The target is a sensor-regulator from Microscilla, possibly just one domain of it: MMVIDDDDINCMIINELLKNWSLHTVFVNSAEEAIEKISQAPQSIDLVLMDIHLPNISGIEATQLLRQQYALTVPIIALTADAMKGTRTSMMEAGMDDVLLKPLKPTTFHQTVGYYIQQRLNDRKINTN

The starting design was an 84-residue minibinder: MRRAFNIRKAMKAVARFFEAFFGGEDFSEEYRQMFYRIAYASPSEAERELEELIEEMSEEPDDPDLAFIARLLRQILERAKEQQ

Here is the predicted structure of the unmutated complex.
Amino acid sequence: MMVIDDDDINCMIINELLKNWSLHTVFVNSAEEAIEKISQAPQSIDLVLMDIHLPNISGIEATQLLRQQYALTVPIIALTADAMKGTRTSMMEAGMDDVLLKPLKPTTFHQTVGYYIQQRLNDRKINTN
Amino acid sequence: MRRAFNIRKAMKAVARFFEAFFGGEDFSEEYRQMFYRIAYASPSEAERELEELIEEMSEEPDDPDLAFIARLLRQILERAKEQQ
Repeated sequence: MMVIDDDDINCMIINELLKNWSLHTVFVNSAEEAIEKISQAPQSIDLVLMDIHLPNISGIEATQLLRQQYALTVPIIALTADAMKGTRTSMMEAGMDDVLLKPLKPTTFHQTVGYYIQQRLNDRKINTN
Repeated sequence: MRRAFNIRKAMKAVARFFEAFFGGEDFSEEYRQMFYRIAYASPSEAERELEELIEEMSEEPDDPDLAFIARLLRQILERAKEQQ
């Protein structure tokens, strides 16, 4: 899984939320770094947590690039403090699969992330057969 | 990546997180005040007060949400020590 957030505090919080999940997690601090890593090894990533407010390239723009230019199909979950409905519509139009509101409550985080990880594992099982 | 760790920002984030979980409970105001006091303390005072706060929280009943907050505080303390 990849987490894209320029805030070291958010990354620390997410790392603690994932501590007991036995997941290999890559943290990157910019959309540019994320796109580079994904373009070089797209099969190494099963899920993306994308912060919306990133320097230079926003999380919405990064998602559009990953979906349209790099044909990335894995689930992308937006992380945002903004609960406005227009913002949610823009995220879904960009190709995001879901939205998590900050602060990230453990129950909601685990339910949402767990759902998409399970779906991804099921898809990989089907594809390998 | 080596980035300067911002204890003030970290403690404010924990305070907001704590408010979301415990904002209506009687004990929450005391902890909230401690988080903000640590956020605005000098680096050496912040480390010492953070150690004391973590020890105090370890005396609370086993609450999974309090335990999660305590783990965040330990991560903040470790990163603050790495800045020395």

The site on the target ran from an acidic stretch (Asp6, Asp7, Asp8), along a helix bearing Ile9, Met12, Ile13, Asn15, Glu16 and Leu17, to a patch spanning Pro103 to Pro106. The binder faced it with its N-terminal loop and helices 1 and 4. All structures and binding outcomes here were computed, not measured. Each variant was compared with the parent sequence, meaning the best design up to that point.

## Variant 1: K9R

Lys9, in binder helix 1, formed a salt bridge with target Asp7 and lay against target Ile9. For the K9R variant, the predicted result was a gain in binding over the parent sequence, and the mutation was carried forward.

Arg9 kept both contacts. Nearby, binder Arg2 met target Asp8, while binder Arg3 gained a backbone hydrogen bond with target Asp6 and a salt bridge with Asp7. The broader charged group of arginine may have helped organize the loop around these aspartates.

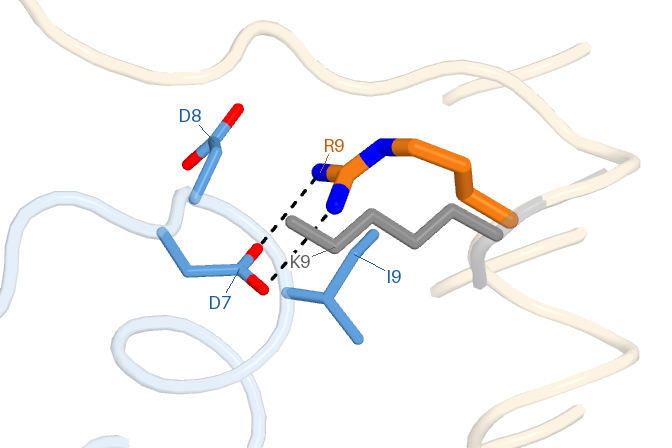
K9R beside target Asp7, Asp8 and Ile9, with the old side chain in gray, the new one in orange and target residues in blue. In every panel, a dashed line is a polar contact in that particular model; the text goes by what most predictions agree on, which may be fewer bonds.

## Variant 2: A20T/F21H

In helix 1, Ala20 rested on target Pro103, and Phe21 on target Lys105 and Pro106. A20T/F21H likely made a far poorer binder than the parent sequence.

The complex could not be modelled reliably. Both replacements are more polar, which probably suited the proline-rich patch badly, though their effects could not be separated.

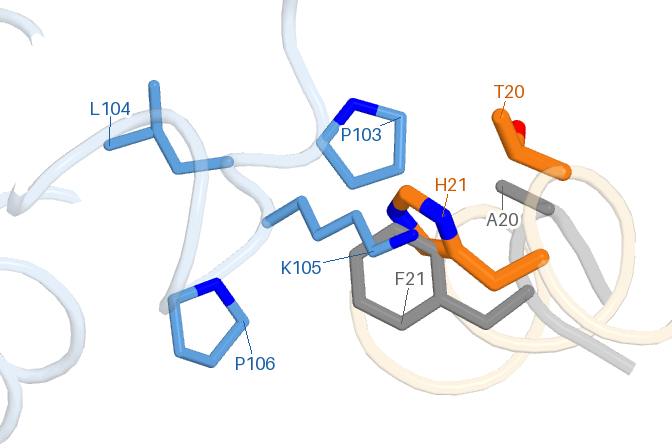
A20T/F21H with target Pro103 through Pro106.

## Variant 3: F17W/F21E

Binder Phe17 covered target Pro103 and Leu104, and Phe21 covered the next two target residues. Taken together, F17W/F21E appeared to strongly disfavor predicted binding.

No dependable binding mode emerged. Tryptophan may have been too bulky, or glutamate too costly to bury against a proline.

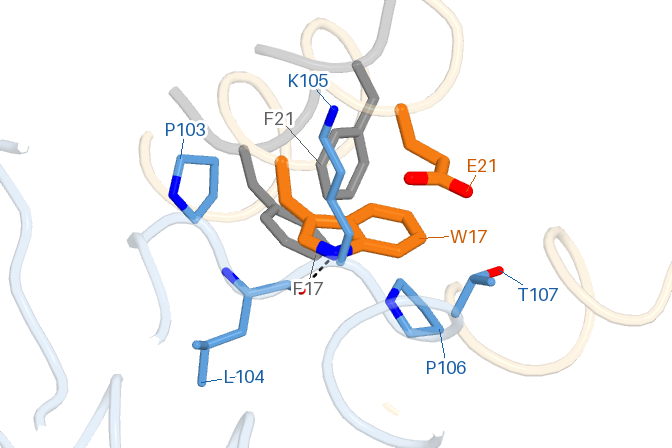
F17W/F21E with target Pro103 through Thr107.

## Variant 4: R3F/A13P

Arg3, in the binder's loop, made backbone hydrogen bonds with target Asp6 and Asp8 and a salt bridge with Asp7. Binder Ala13 only grazed target Ile9. Modelled binding for R3F/A13P showed a large loss relative to the parent sequence.

The binder's placement became uncertain. Phenylalanine cannot form a salt bridge, and proline tends to break helices, so either could have been responsible.

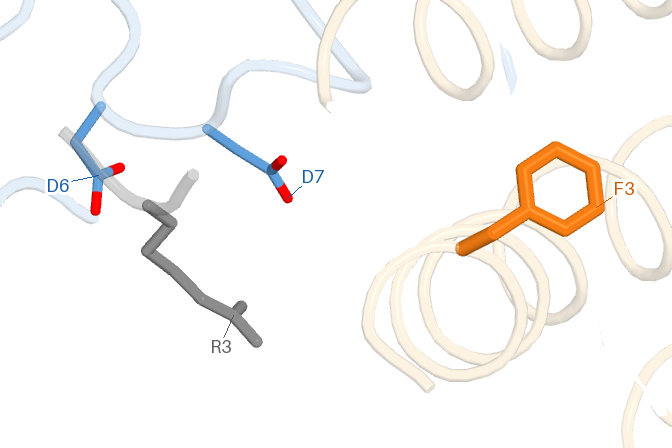
R3F near target Asp6 and Asp7, with the variant laid onto the earlier design's pose.

## Variant 5: F5Y/A13R

Binder Phe5 leaned on target Ile9 and hydrogen-bonded through its backbone to target Asp8, while Ala13 sat at the edge of that isoleucine. With F5Y/A13R, the binder was likely poorer than the parent sequence.

There was no trustworthy pose to inspect. An added hydroxyl or a long charged side chain may have fitted poorly around the nonpolar target Ile9.

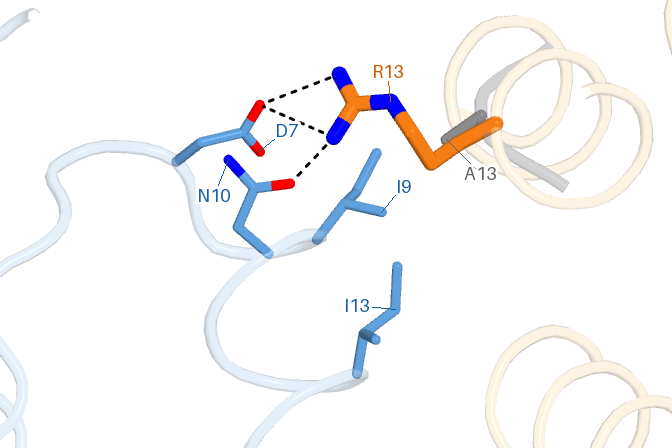
A13R with target Asp7, Ile9, Asn10 and Ile13.

## Variant 6: Q75T

Gln75, in binder helix 4, lay against target Met12. Taken on its own, Q75T appeared binding-neutral in the prediction, and it was not kept.

Thr75 still contacted the methionine, suggesting that a shorter side chain sufficed in this background. Binder Arg2 lost contact with target Asp8, and binder Ala10 with target Ile9, at no evident cost.

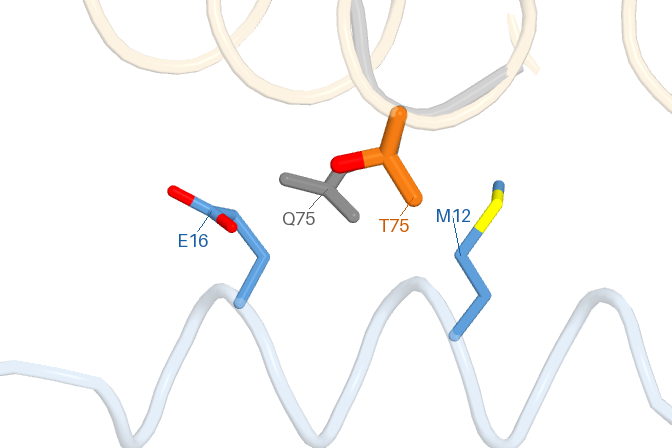
Q75T with target Met12 and Glu16.

## Variant 7: D65E/F68H

In helix 4, Asp65 brushed target Pro106, and Phe68 sat among target Glu16, Leu17 and Pro106. The computed result for D65E/F68H was a loss in binding relative to the parent sequence.

His68 hydrogen-bonded to target Glu16 but gave up Leu17 and Pro106, and Glu65 made no lasting contact. Binder Phe17 and Phe21 also lost target Pro103 and Lys105, respectively. The new hydrogen bond probably did not repay the lost nonpolar packing.

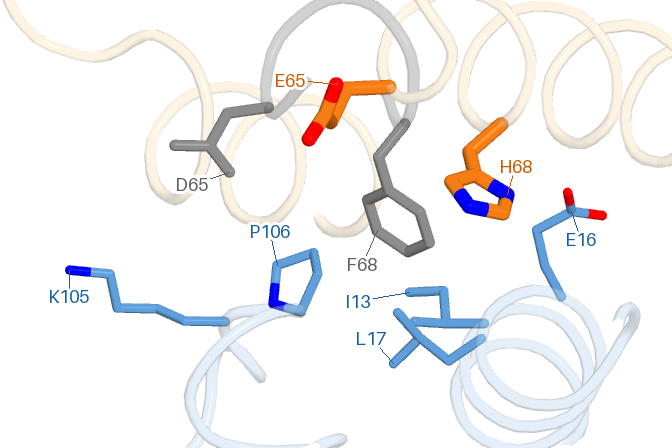
D65E/F68H with target Glu16, Leu17 and Pro106.

## Variant 8: R16T/D65N/R71G

Binder Arg16 and Asp65 lightly touched target Pro103 and Pro106, respectively, and Arg71 formed a salt bridge with target Glu16. R16T/D65N/R71G likely gave a better binder, and it became the parent sequence.

The new residues made little or no contact, but binder Gln75 gained hydrogen bonds to target Asn15 and the backbone of Met12. Removing Arg71 may have let helix 4 settle differently, though no single mutation can take the credit. The salt bridge was apparently dispensable.

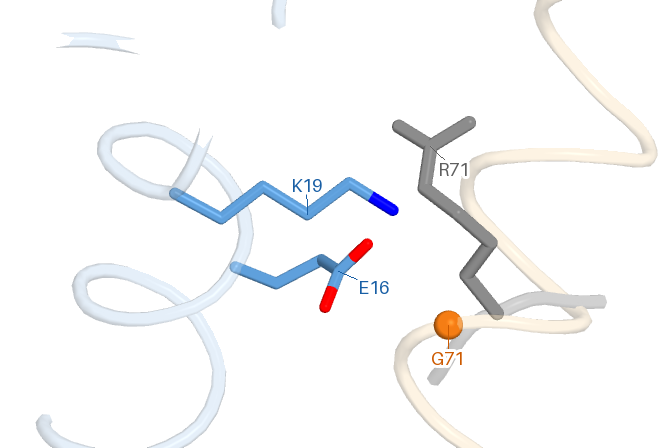
R71G with target Glu16 and Lys19.

## Variant 9: L72K

Leu72, in binder helix 4, nestled against target Ile13 and Glu16. By itself, L72K appeared to strongly disfavor modelled binding.

The binder could not be placed with confidence. Although lysine might in principle pair with target Glu16, burying its charge beside Ile13 probably cost much more than that could return.

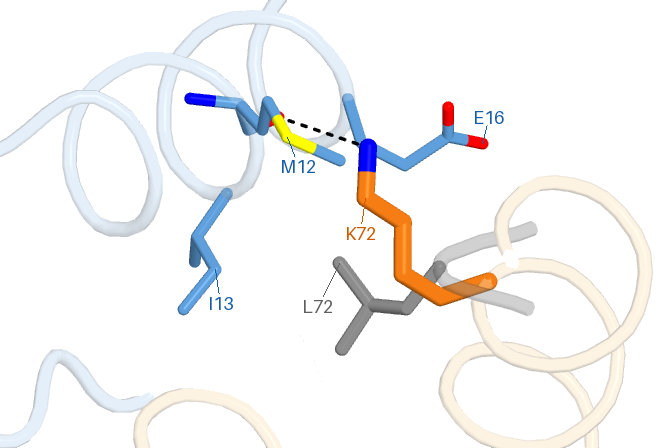
L72K with target Met12, Ile13 and Glu16.

## Variant 10: M1D/R2A/F68Y

Binder Met1 skimmed target Asp6 and Pro55, Arg2 paired with target Asp8 and touched Asn29, and Phe68 contacted target Glu16, Leu17 and Pro106. Predicted binding for M1D/R2A/F68Y fell far below that of the parent sequence.

Tyr68 kept the same partners, but Asp1 and Ala2 held nothing, and binder Arg3 lost its links to target Asp6 and Asp7. This suggests that the trouble lay in making the loop more negative beside an acidic surface.

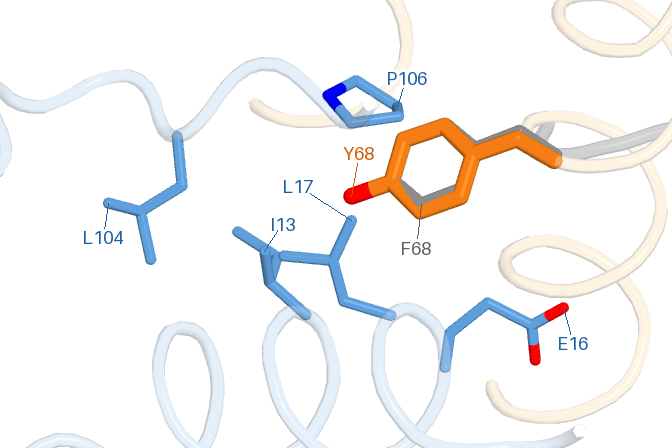
F68Y with target Glu16, Leu17 and Pro106.

## Variant 11: Q33R/D63T/K81R

Binder Gln33 (helix 2), Asp63 (a loop) and Lys81 (helix 4) had no stable contact with the target. With Q33R/D63T/K81R, the binder was likely better than the parent sequence, and all three mutations were kept.

The replacements also stayed off the interface, while binder Leu72 picked up target Met12. A more positive net charge might suit the acidic site, but the contacts did little to explain the gain.

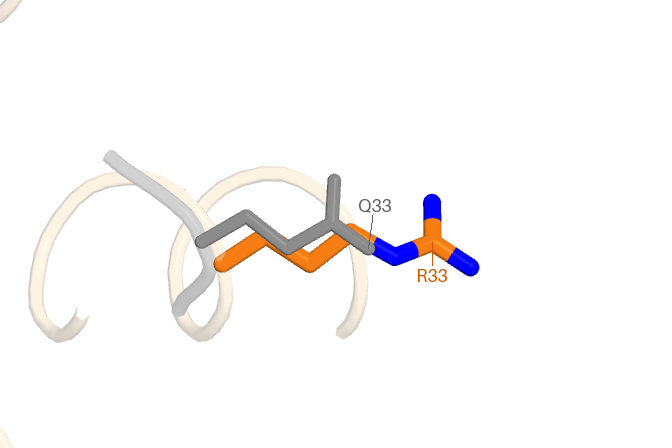
Q33R, with no target residue close enough to draw.

## Variant 12: M1S/A70I

Binder Met1 made only glancing contact with target Asp6 and Pro55, and Ala70 in helix 4 had no regular target partner. As a pair, M1S/A70I appeared to favor predicted binding and was carried forward.

The contacts were essentially unchanged and offered no explanation. Isoleucine may have improved the binder's own packing.

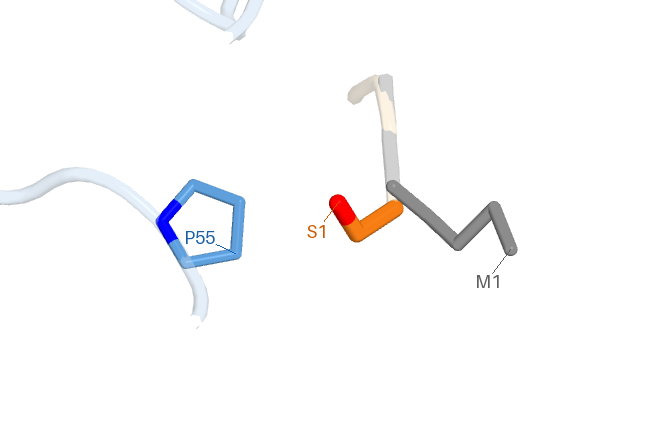
M1S near target Pro55.

## Variant 13: R2T/Q75F/I76V

Binder Arg2 paired with target Asp8, Gln75 hydrogen-bonded to target Met12, Asn15 and Glu16, and Ile76 pressed on that methionine. For R2T/Q75F/I76V, the modelled result was a large loss in binding.

Thr2 disengaged, and binder Arg3 lost its salt bridge with target Asp7. Phe75 lay against target Met12 and Asn15 without hydrogen bonds, and Val76 scarcely reached Met12. Each mutation removed something, so all may have contributed.

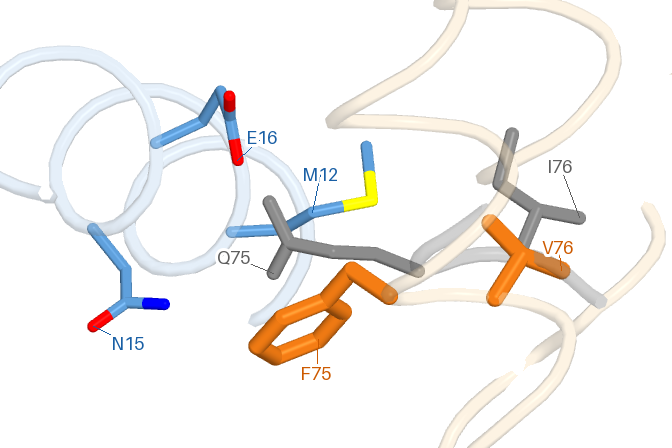
Q75F/I76V with target Met12, Asn15 and Glu16.

## Variant 14: F5Y/N6H

In the binder's loop, Phe5 engaged target Asp8 and Ile9, and Asn6 just reached that isoleucine. F5Y/N6H likely produced a much poorer binder than the parent sequence.

Neither new residue held the target, and the pose shifted. Binder Arg3 let go of target Asp6 and Asp7, while Gln75 and Ile76 moved onto target Ile9. Tyr5 had now appeared in two losses, suggesting that its hydroxyl was unwelcome, although neither variant isolated it.

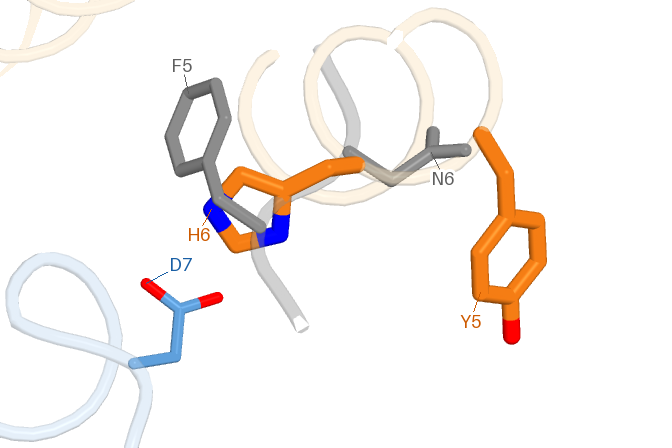
F5Y/N6H near target Asp7, with the old binder laid onto the new pose.

## Variant 15: N6Y/R9Y

Binder Asn6 grazed target Ile9, while Arg9 lay on it and formed a salt bridge with target Asp7. Together, N6Y/R9Y appeared to weigh heavily against computed binding.

Both tyrosines contacted target Ile9, and Tyr9 hydrogen-bonded to Asp7. That aspartate, however, lost its salt bridges with both binder Arg9 and Arg3. Neutral aromatic contact seemed a poor substitute for charge pairing.

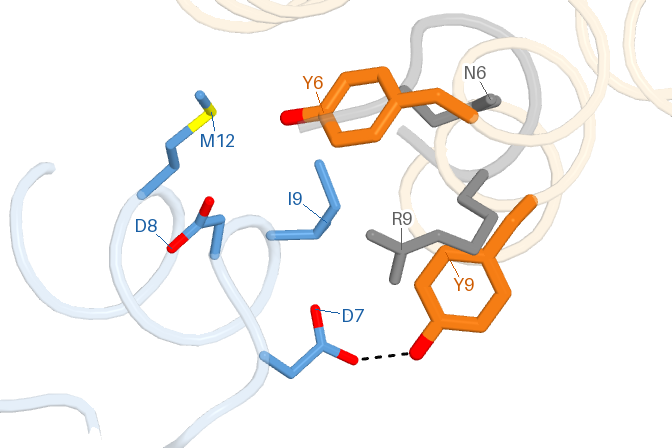
N6Y/R9Y with target Asp7, Asp8, Ile9 and Met12.

## Variant 16: F21M/L72Y/Q75Y

Binder Phe21 covered target Pro106, Leu72 fitted among target Met12, Ile13 and Glu16, and Gln75 hydrogen-bonded to the same helix. The prediction for F21M/L72Y/Q75Y was a steep drop in binding from the parent sequence.

No reliable complex was obtained. Two tyrosines may have crowded the meeting of the helices, and losing the ring at position 21 could have added to the damage.

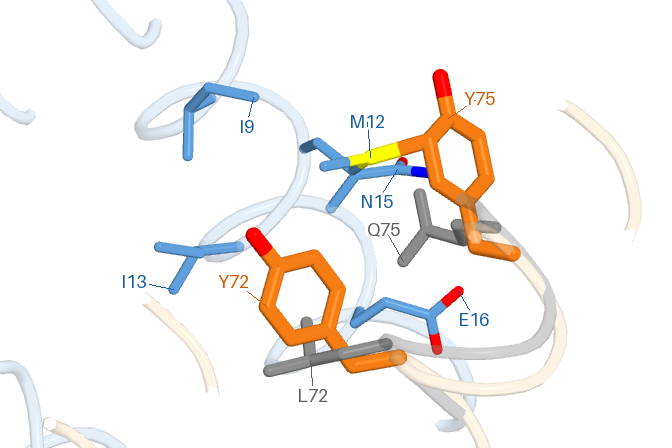
L72Y/Q75Y with target Met12, Ile13, Asn15 and Glu16.

## Variant 17: A13L/F21W/G71R

Binder Ala13 lightly touched target Ile9 and Ile13, Phe21 rested on target Pro106, and Gly71 hardly met target Glu16. With A13L/F21W/G71R, the binder was likely far poorer than the parent sequence.

Leu13 contacted both isoleucines, Trp21 kept the proline, and Arg71 regained its salt bridge but approached the like charge of target Lys19. Meanwhile, binder Arg3 and Phe5 lost their hydrogen bonds to target Asp8. The added bulk may have levered the loop out of position.

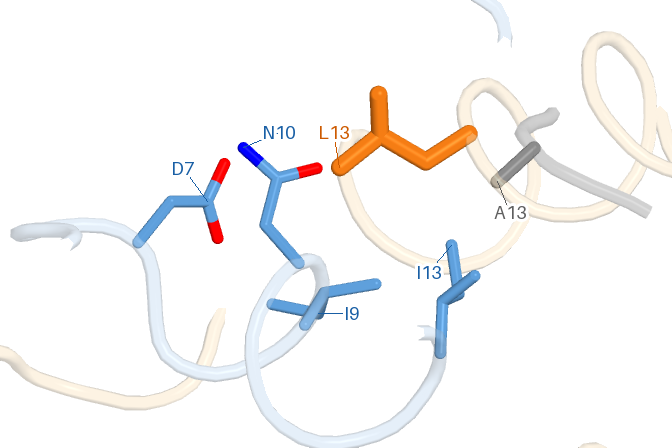
A13L with target Asp7, Ile9, Asn10 and Ile13.

## Variant 18: S1T/A10R

Binder Ser1 sat at the fringe of target Asp6 and Pro55, and Ala10 in helix 1 brushed target Ile9. In combination, S1T/A10R appeared to disfavor predicted binding.

Thr1 made no lasting contact. Arg10 lay on target Ile9 and paired with Asp7, but the pose moved and binder Arg3 lost target Asp6 and Asp7. The new arginine may have competed with Arg3 for the same aspartate.

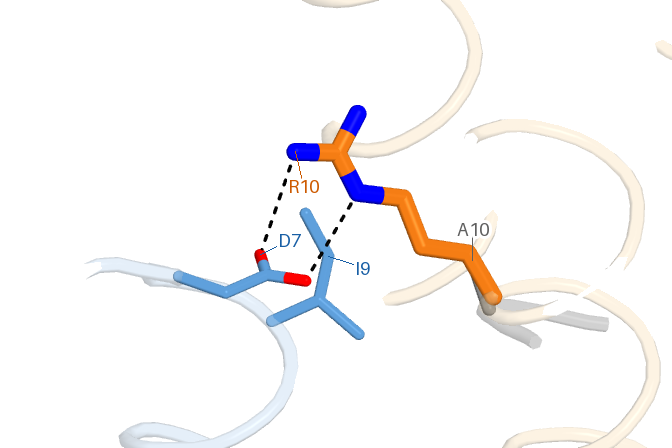
A10R near target Asp7 and Ile9, with the old binder laid onto the new pose.

## Variant 19: L73A

Leu73, in binder helix 4, had no persistent target contact. For the L73A variant, the computed result was a large loss in binding relative to the parent sequence.

Ala73 stayed off the target too, yet binder Arg3 lost its backbone hydrogen bonds with target Asp6 and Asp8, and binder Phe5 and Arg79 moved against target Met12. Leu73 probably supported the core that held the binding surfaces in register.

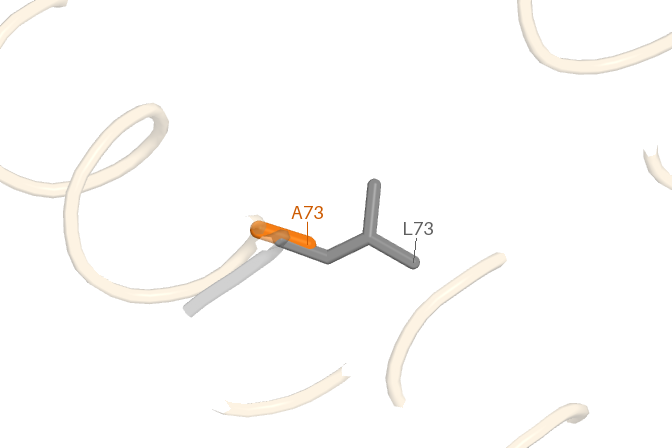
L73A, with no target residue near enough to show.

## The resulting design and what the target wants

The best design overall was variant 12: SRRAFNIRRAMKAVATFFEAFFGGEDFSEEYRRMFYRIAYASPSEAERELEELIEEMSEEPDTPNLAFIIGLLRQILERAREQQ

It carried M1S/K9R/R16T/Q33R/D63T/D65N/A70I/R71G/K81R and was predicted to bind far better than the starting design, with a confidently modelled interface.

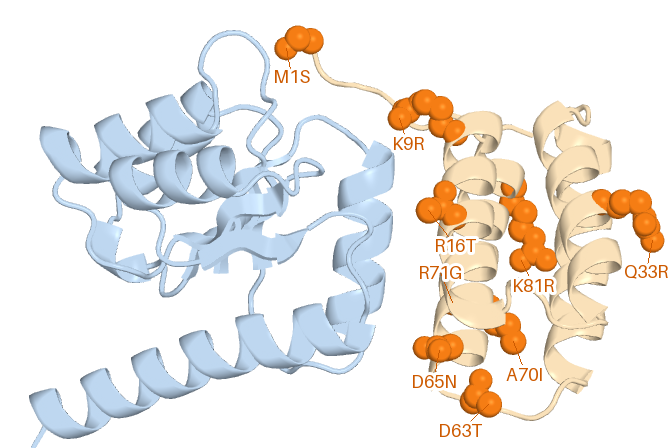
The whole final complex, with the target in pale blue, the binder in pale orange and side chains that differ from the start as orange spheres.

At the acidic end of the site, the predictions favored arginines at binder positions 2, 3 and 9, with the loop backbone hydrogen-bonded to target Asp6 and Asp8 and Phe5 on target Ile9. Across the rest, they favored nonpolar side chains of the existing size: Phe17, Phe21 and Phe68 around target Pro103, Pro106 and Leu17, and Leu72 and Ile76 around target Met12 and Ile13. Binder Gln75 supplied hydrogen bonds, although threonine did as well before those formed.

The predictions argued against a charge at binder position 72, a smaller residue at 73 and anything that loosened the hold of Arg3. Less certainly, because the mutations came in groups, they also argued against polar replacements for the interface phenylalanines, a more acidic N-terminus and extra bulk at positions 10, 13, 72 and 75. New local contacts did not make up for disturbing the loop on the target's aspartates.